Researcher: The target is a heme-binding protein from Acetobacteraceae, possibly just one domain of it, and the binder is a 66-residue minibinder.

The target sequence is: MQLATALDYIDRALQIARERGVKVAVAVVDAGGHLVAFKKDDGTQLGSIELALSKARTSALFLRPTEDMEKALHAGKTMIAALPNVLPAGGGAPIMVNGAVIGALGLSGGEGETDARLAEVTIKAFGIS

The starting binder is: MSEIEVRAVARQIELFQRAGFSLAEIADFLIDFHGDDFMERYEDFFGREFDDFEELYRAIREEARQ

What is the site like?

Modeller: It is largely hydrophobic, built around the target's Leu61, Phe62, Leu63, Met69, Met79, Ile80 and Leu83, alongside charged Arg64, Asp68 and Lys77. The binder meets it mainly with its first two helices. All structures and binding effects here are computed, not measured.

Researcher: Can you tell me whether E5R+I26F+F33L improves or spoils binding?

Modeller: It is predicted to spoil it badly, leaving no reliable bound structure. In the starting binder, Glu5 lies against target Leu63, residue 26 grazes Met79, and Phe33 nestles among target Phe62, Arg64, Asp68, Met69 and Ala72. Leucine may underfill that pocket, but the changes cannot be separated.

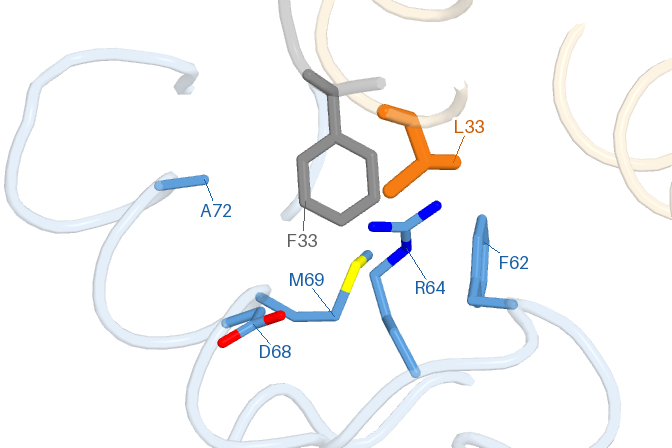
F33L, with the old side chain gray, the new one orange, and target Phe62, Arg64, Asp68, Met69 and Ala72 blue. These views use one predicted model apiece and draw its polar contacts as dashes; only those that persist from model to model count as bonds in the text.

Researcher: Does F21L+I26V+H34Y retain, exceed or fall short of the starting binding?

Modeller: It exceeds it in the predictions and becomes the parent sequence, the best so far, on which further changes are made. Binder His34 only brushed the target, whereas Tyr34 hydrogen-bonds to the backbone of target Phe62 and rests against Arg64. Leu21 keeps target Met79 but gives up Ala82, and Val26 makes no lasting contact. Tyrosine's longer reach is a plausible, though unisolated, cause.

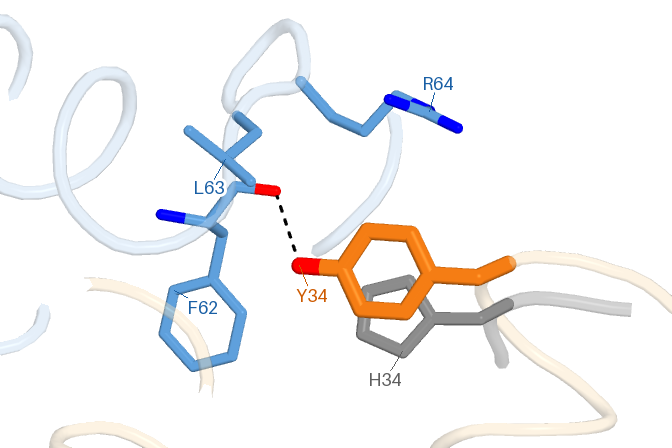
H34Y beside target Phe62, Leu63 and Arg64.

Researcher: True or false: I4V+L15Y+L21F would outperform the parent sequence.

Modeller: False, it is expected to underperform by far. Binder Val4 still touches target Ala31, and Phe21 regains Ala82. Tyr15 meets target Leu61 where Leu15 met Pro84, while binder Arg11 loses Leu61. The tyrosine may displace that arginine, though the contacts hardly explain so large a drop.

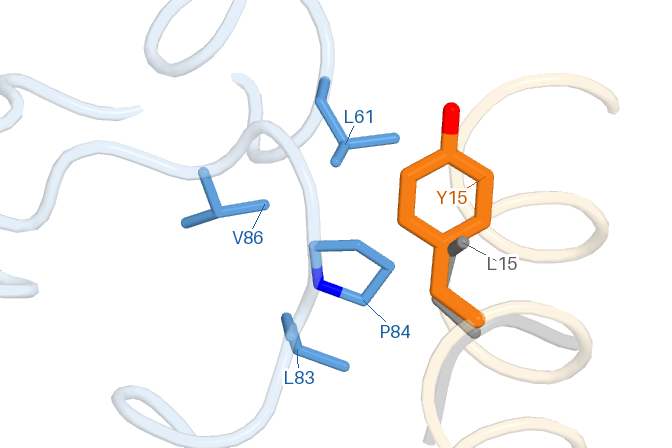
L15Y near target Leu61, Leu83, Pro84 and Val86.

Researcher: Does I4L+R11K+F33Q hurt binding?

Modeller: Yes, predicted binding suffers severely, and no dependable complex emerges. The first two changes are conservative, at positions facing target Ala31 and Leu61. The third replaces a well-packed ring with a polar amide, making it my main suspect.

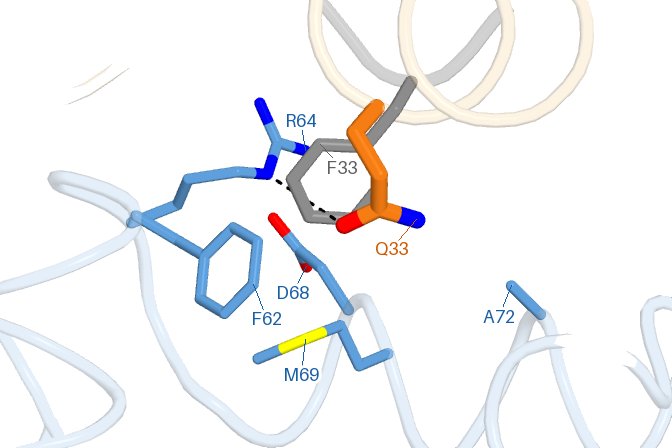
F33Q among target Phe62, Arg64, Asp68, Met69 and Ala72.

Researcher: Does I4L+E5D+F29R tend to improve or spoil binding?

Modeller: It is expected to spoil it greatly, with no convincing placement of the binder. The parent's Phe29 lies on target Phe62, Lys77, Met79 and Ile80, so arginine would bring positive charge onto a greasy patch beside a lysine. The changes facing target Ala31 and Leu63 may also contribute.

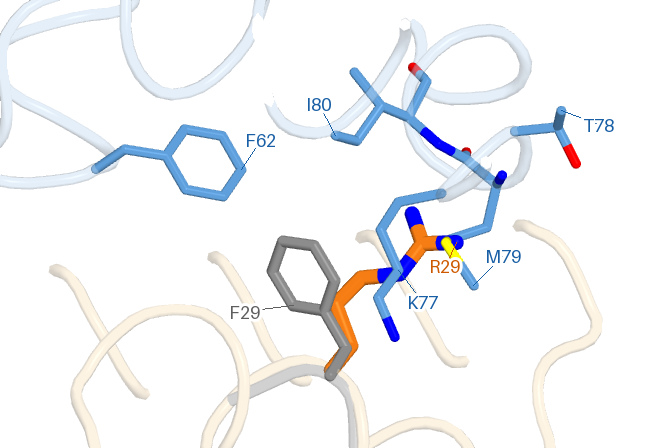
F29R, laid onto the earlier design's pose, near target Phe62, Lys77, Met79 and Ile80.

Researcher: Does A19L+F33M+Y34W match, exceed or fall short of the parent sequence?

Modeller: It falls far short in the modelling, and its position on the target is uncertain. Binder Ala19 only skimmed target Ala82 and Leu83. Methionine lacks Phe33's flat ring, and tryptophan lacks Tyr34's hydroxyl, so both packing and hydrogen bonding may suffer.

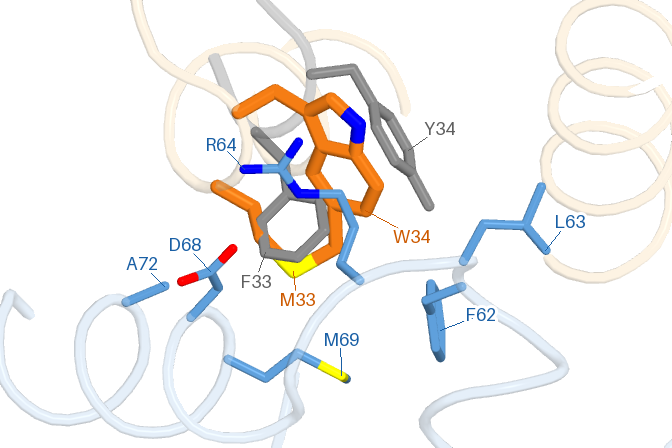
F33M+Y34W beside target Phe62, Arg64, Asp68 and Met69.

Researcher: True or false: R11N+L15Y+F29M would beat the parent sequence.

Modeller: False, it is predicted to do far worse, without a trustworthy bound arrangement. Asparagine may be too short to reach target Leu61, Tyr15 adds bulk near Pro84, and Met29 removes a ring from the hydrophobic patch. Any could be responsible.

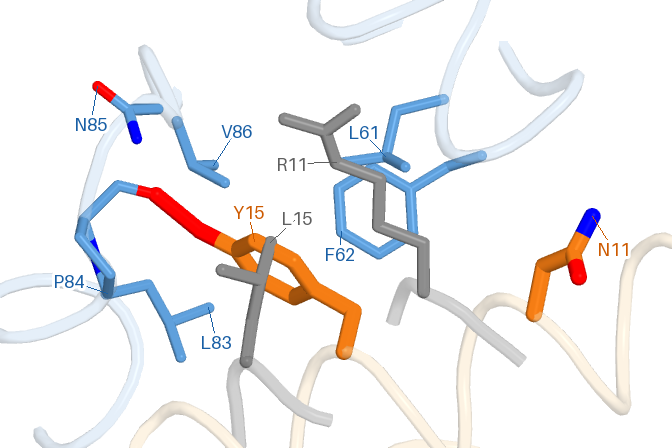
L15Y+R11N near target Leu61, Phe62, Leu83 and Pro84.

Researcher: Does E3L+V9I+D51E hurt binding?

Modeller: No, it helps predicted binding, and this mutant becomes the parent sequence. None of the new side chains steadily touches the target, although Val9 had grazed target Leu63. Binder Phe33 even loses contact with target Phe62, so the contacts don't explain the gain.

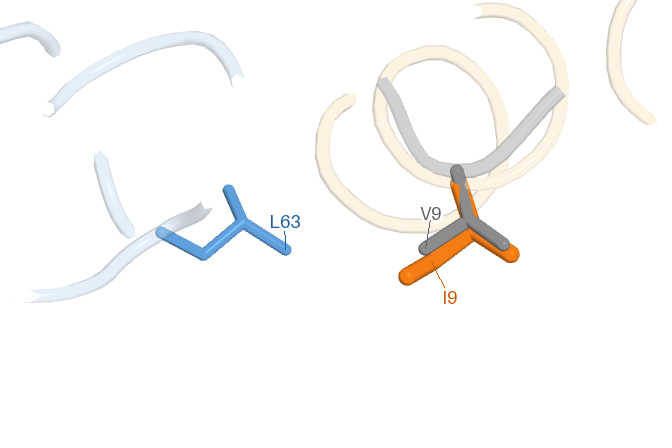
V9I near target Leu63.

Researcher: Would L30H improve or spoil binding?

Modeller: It is predicted to improve it, so it too is carried forward. Neither leucine nor histidine at binder position 30 makes lasting target contact. However, binder Phe33 regains target Phe62 while Phe29 lets go of Lys77, suggesting an indirect effect on how the second helix sits.

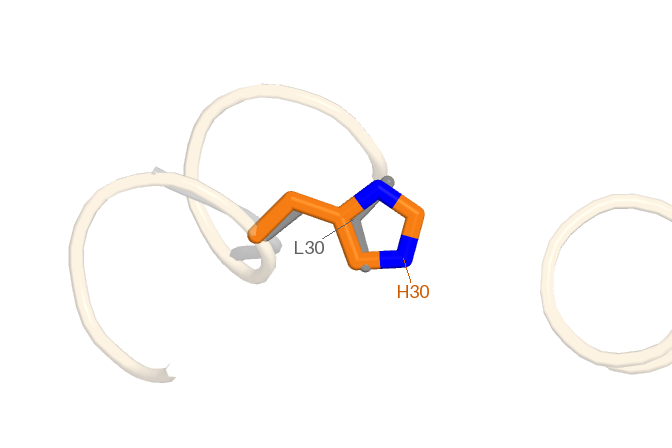
L30H, with no target residue close enough to be drawn.

Researcher: Does E5F+F33R+Y34A retain, exceed or fall short of the parent's binding?

Modeller: Its computed binding falls far short, with no credible docking. Arg33 would put a positive charge beside target Arg64, Ala34 cannot make tyrosine's hydrogen bond, and Phe5 adds bulk by target Leu63. Their separate effects are unknown.

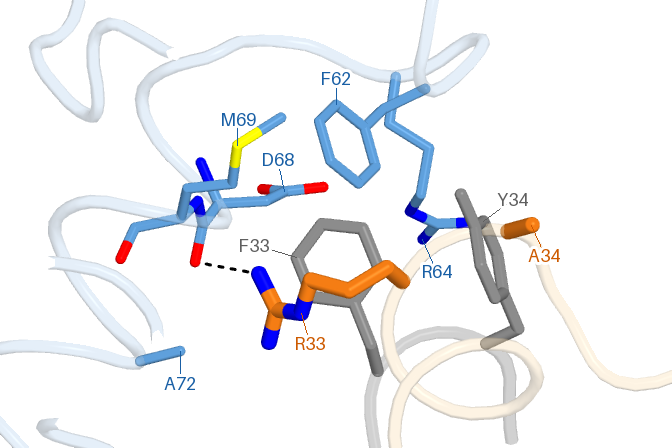
F33R+Y34A beside target Phe62, Arg64, Asp68 and Met69.

Researcher: True or false: F16Y would outperform the parent sequence.

Modeller: False, it is predicted to underperform greatly. Binder Phe16 sits against target Phe62, Met79 and Leu83. Tyrosine adds a hydrogen bond to the Met79 backbone but loses Phe62, and binder Leu21 slips off Met79. Accommodating the hydroxyl apparently costs more in packing than the bond repays.

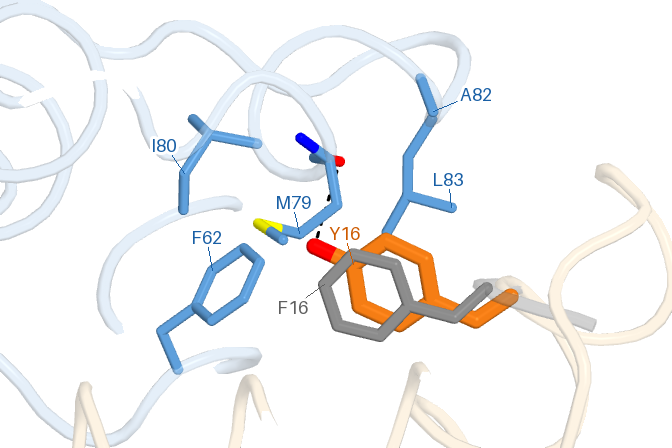
F16Y among target Phe62, Met79, Ile80, Ala82 and Leu83.

Researcher: Does F16L+L21F+D32N hurt binding?

Modeller: Yes, heavily, according to the predictions. Binder Leu16 keeps target Met79 and Leu83 but, like tyrosine, misses Phe62. Neutral Asn32 still touches target Lys77 but forfeits Asp32's salt bridge. Phe21 recovers target Ala82, evidently without compensating.

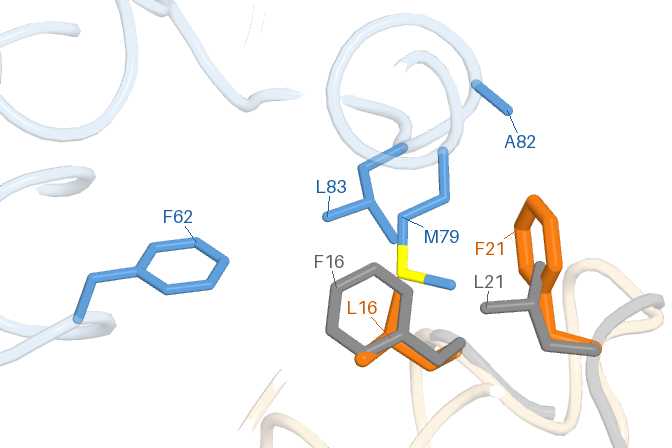
F16L+L21F near target Phe62, Met79, Ala82 and Leu83.

Researcher: Can you tell me whether F33P improves or spoils binding?

Modeller: It is expected to spoil it badly, and no reliable complex forms in the model. Proline removes the ring that reaches target Phe62 and Met69, and it probably distorts the binder's second helix too.

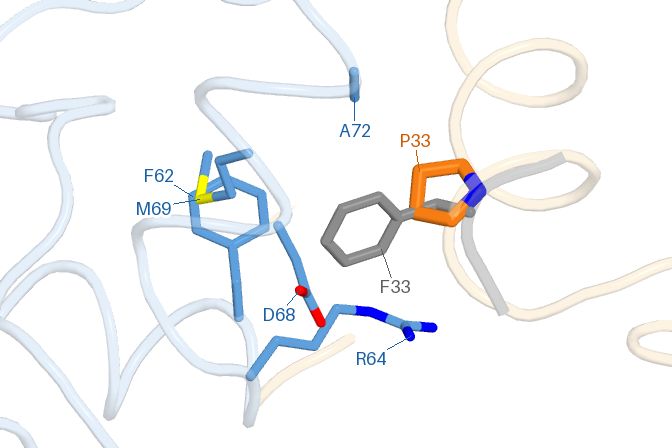
F33P beside target Phe62, Arg64, Asp68, Met69 and Ala72.

Researcher: Does F29L match, exceed or fall short of the parent sequence?

Modeller: It falls far short in predicted binding. Binder Phe29 covers target Phe62, Met79 and Ile80, whereas leucine only brushes Phe62 and Leu83. Binder Phe16 also loses target Met79, and Phe33 loses Arg64, despite new contacts from Ala19 and Leu21. Hydrophobicity alone seems insufficient without the ring's size and shape.

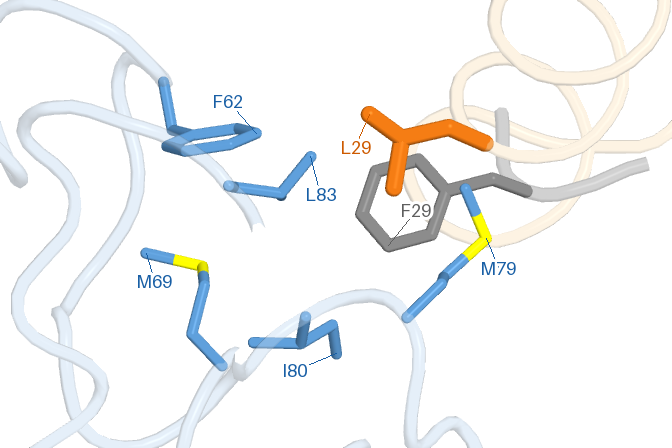
F29L among target Phe62, Met69, Met79, Ile80 and Leu83.

Researcher: True or false: F29Y+D32N+Y34K would beat the parent sequence.

Modeller: False, it is expected to fare far worse, with no well-defined binding mode. Tyr29 brings a hydroxyl to the hydrophobic patch, Asn32 cannot form the salt bridge to target Lys77, and Lys34 puts like charge near target Arg64. All are plausible culprits.

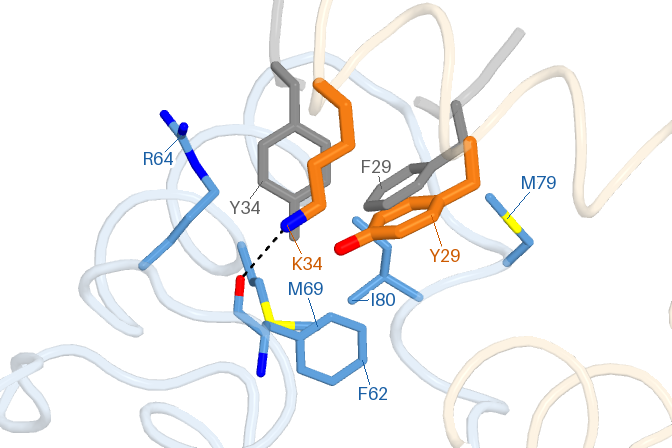
F29Y+Y34K near target Phe62, Arg64, Met79 and Ile80.

Researcher: Does S2T+Q12A+R58E hurt binding?

Modeller: Yes, the computed loss is large. Binder Ala12 still touches target Leu61 and Phe62 but cannot make Gln12's hydrogen bond to the Leu61 backbone. Binder Arg11 also loses target Leu61, and Phe29 loses Met79. Thr2 scarcely reaches the target and Glu58 makes no steady contact, so Q12A is the likeliest cause, though not isolated.

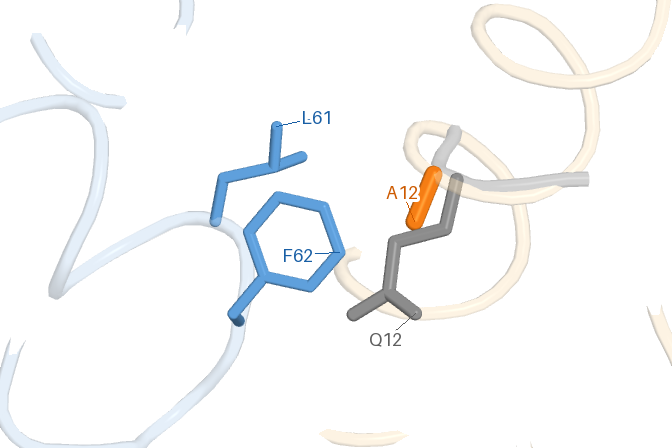
Q12A beside target Leu61 and Phe62.

Researcher: Does F33W tend to improve or spoil binding?

Modeller: It is predicted to spoil it greatly. Binder Trp33 keeps target Arg64, Asp68, Met69 and Ala72 and adds a backbone hydrogen bond to Arg64, but loses Phe62. Binder Phe29 also leaves target Met79, and Tyr34 leaves Arg64. The larger ring seems to fit poorly and unsettle its neighbours.

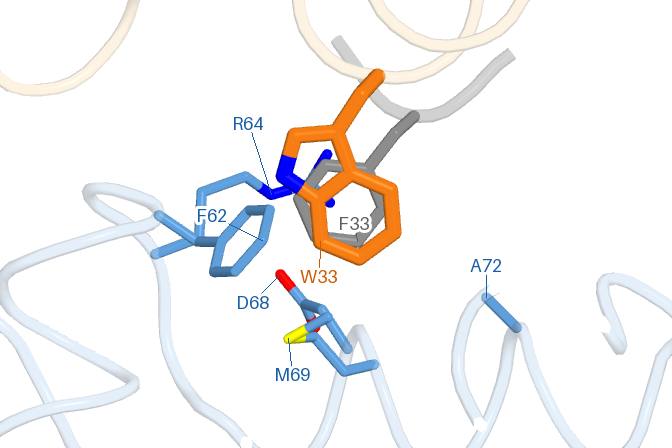
F33W among target Phe62, Arg64, Asp68, Met69 and Ala72.

Researcher: Which design is best overall?

Modeller: The one carrying E3L+V9I+F21L+I26V+L30H+H34Y+D51E. It has a confidently modelled interface and is predicted to bind far better than the starting design.

Its sequence is: MSLIEVRAIARQIELFQRAGLSLAEVADFHIDFYGDDFMERYEDFFGREFEDFEELYRAIREEARQ

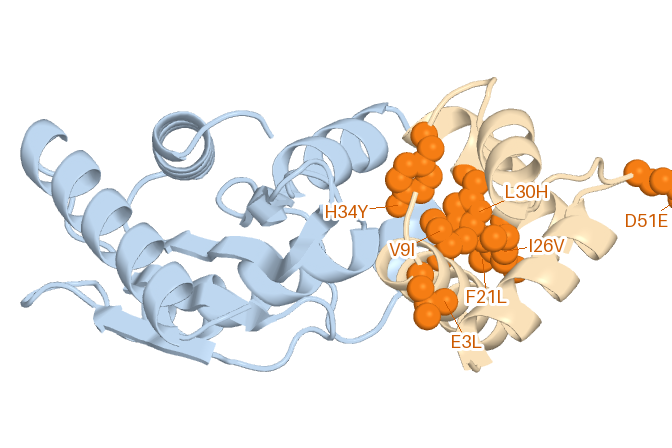
The final complex, with the target pale blue, the binder pale orange and the side chains that differ from the start as orange spheres.

Researcher: So what does this target want from a binder?

Modeller: The predictions favor phenylalanine at binder positions 16, 29 and 33, all meeting target Phe62. Phe16 and Phe29 share target Met79, while Phe33 fills the pocket by Arg64 and Met69. Every mutant replacing one of them fares far worse, including single changes at each position.

Around that core, they favor binder Gln12 and Tyr34 hydrogen-bonding to the target backbone at Leu61 and Phe62, Asp32 pairing with target Lys77, and Leu21 against Met79. These preferences rest on combined changes and are less certain, as is keeping binder Arg11 and Leu15 by target Leu61. Positions without target contact, such as binder His30, can still help.

The predictions argue against shrinking, enlarging or adding polarity to the three core rings, and against trading their packing on target Phe62 for an extra hydrogen bond.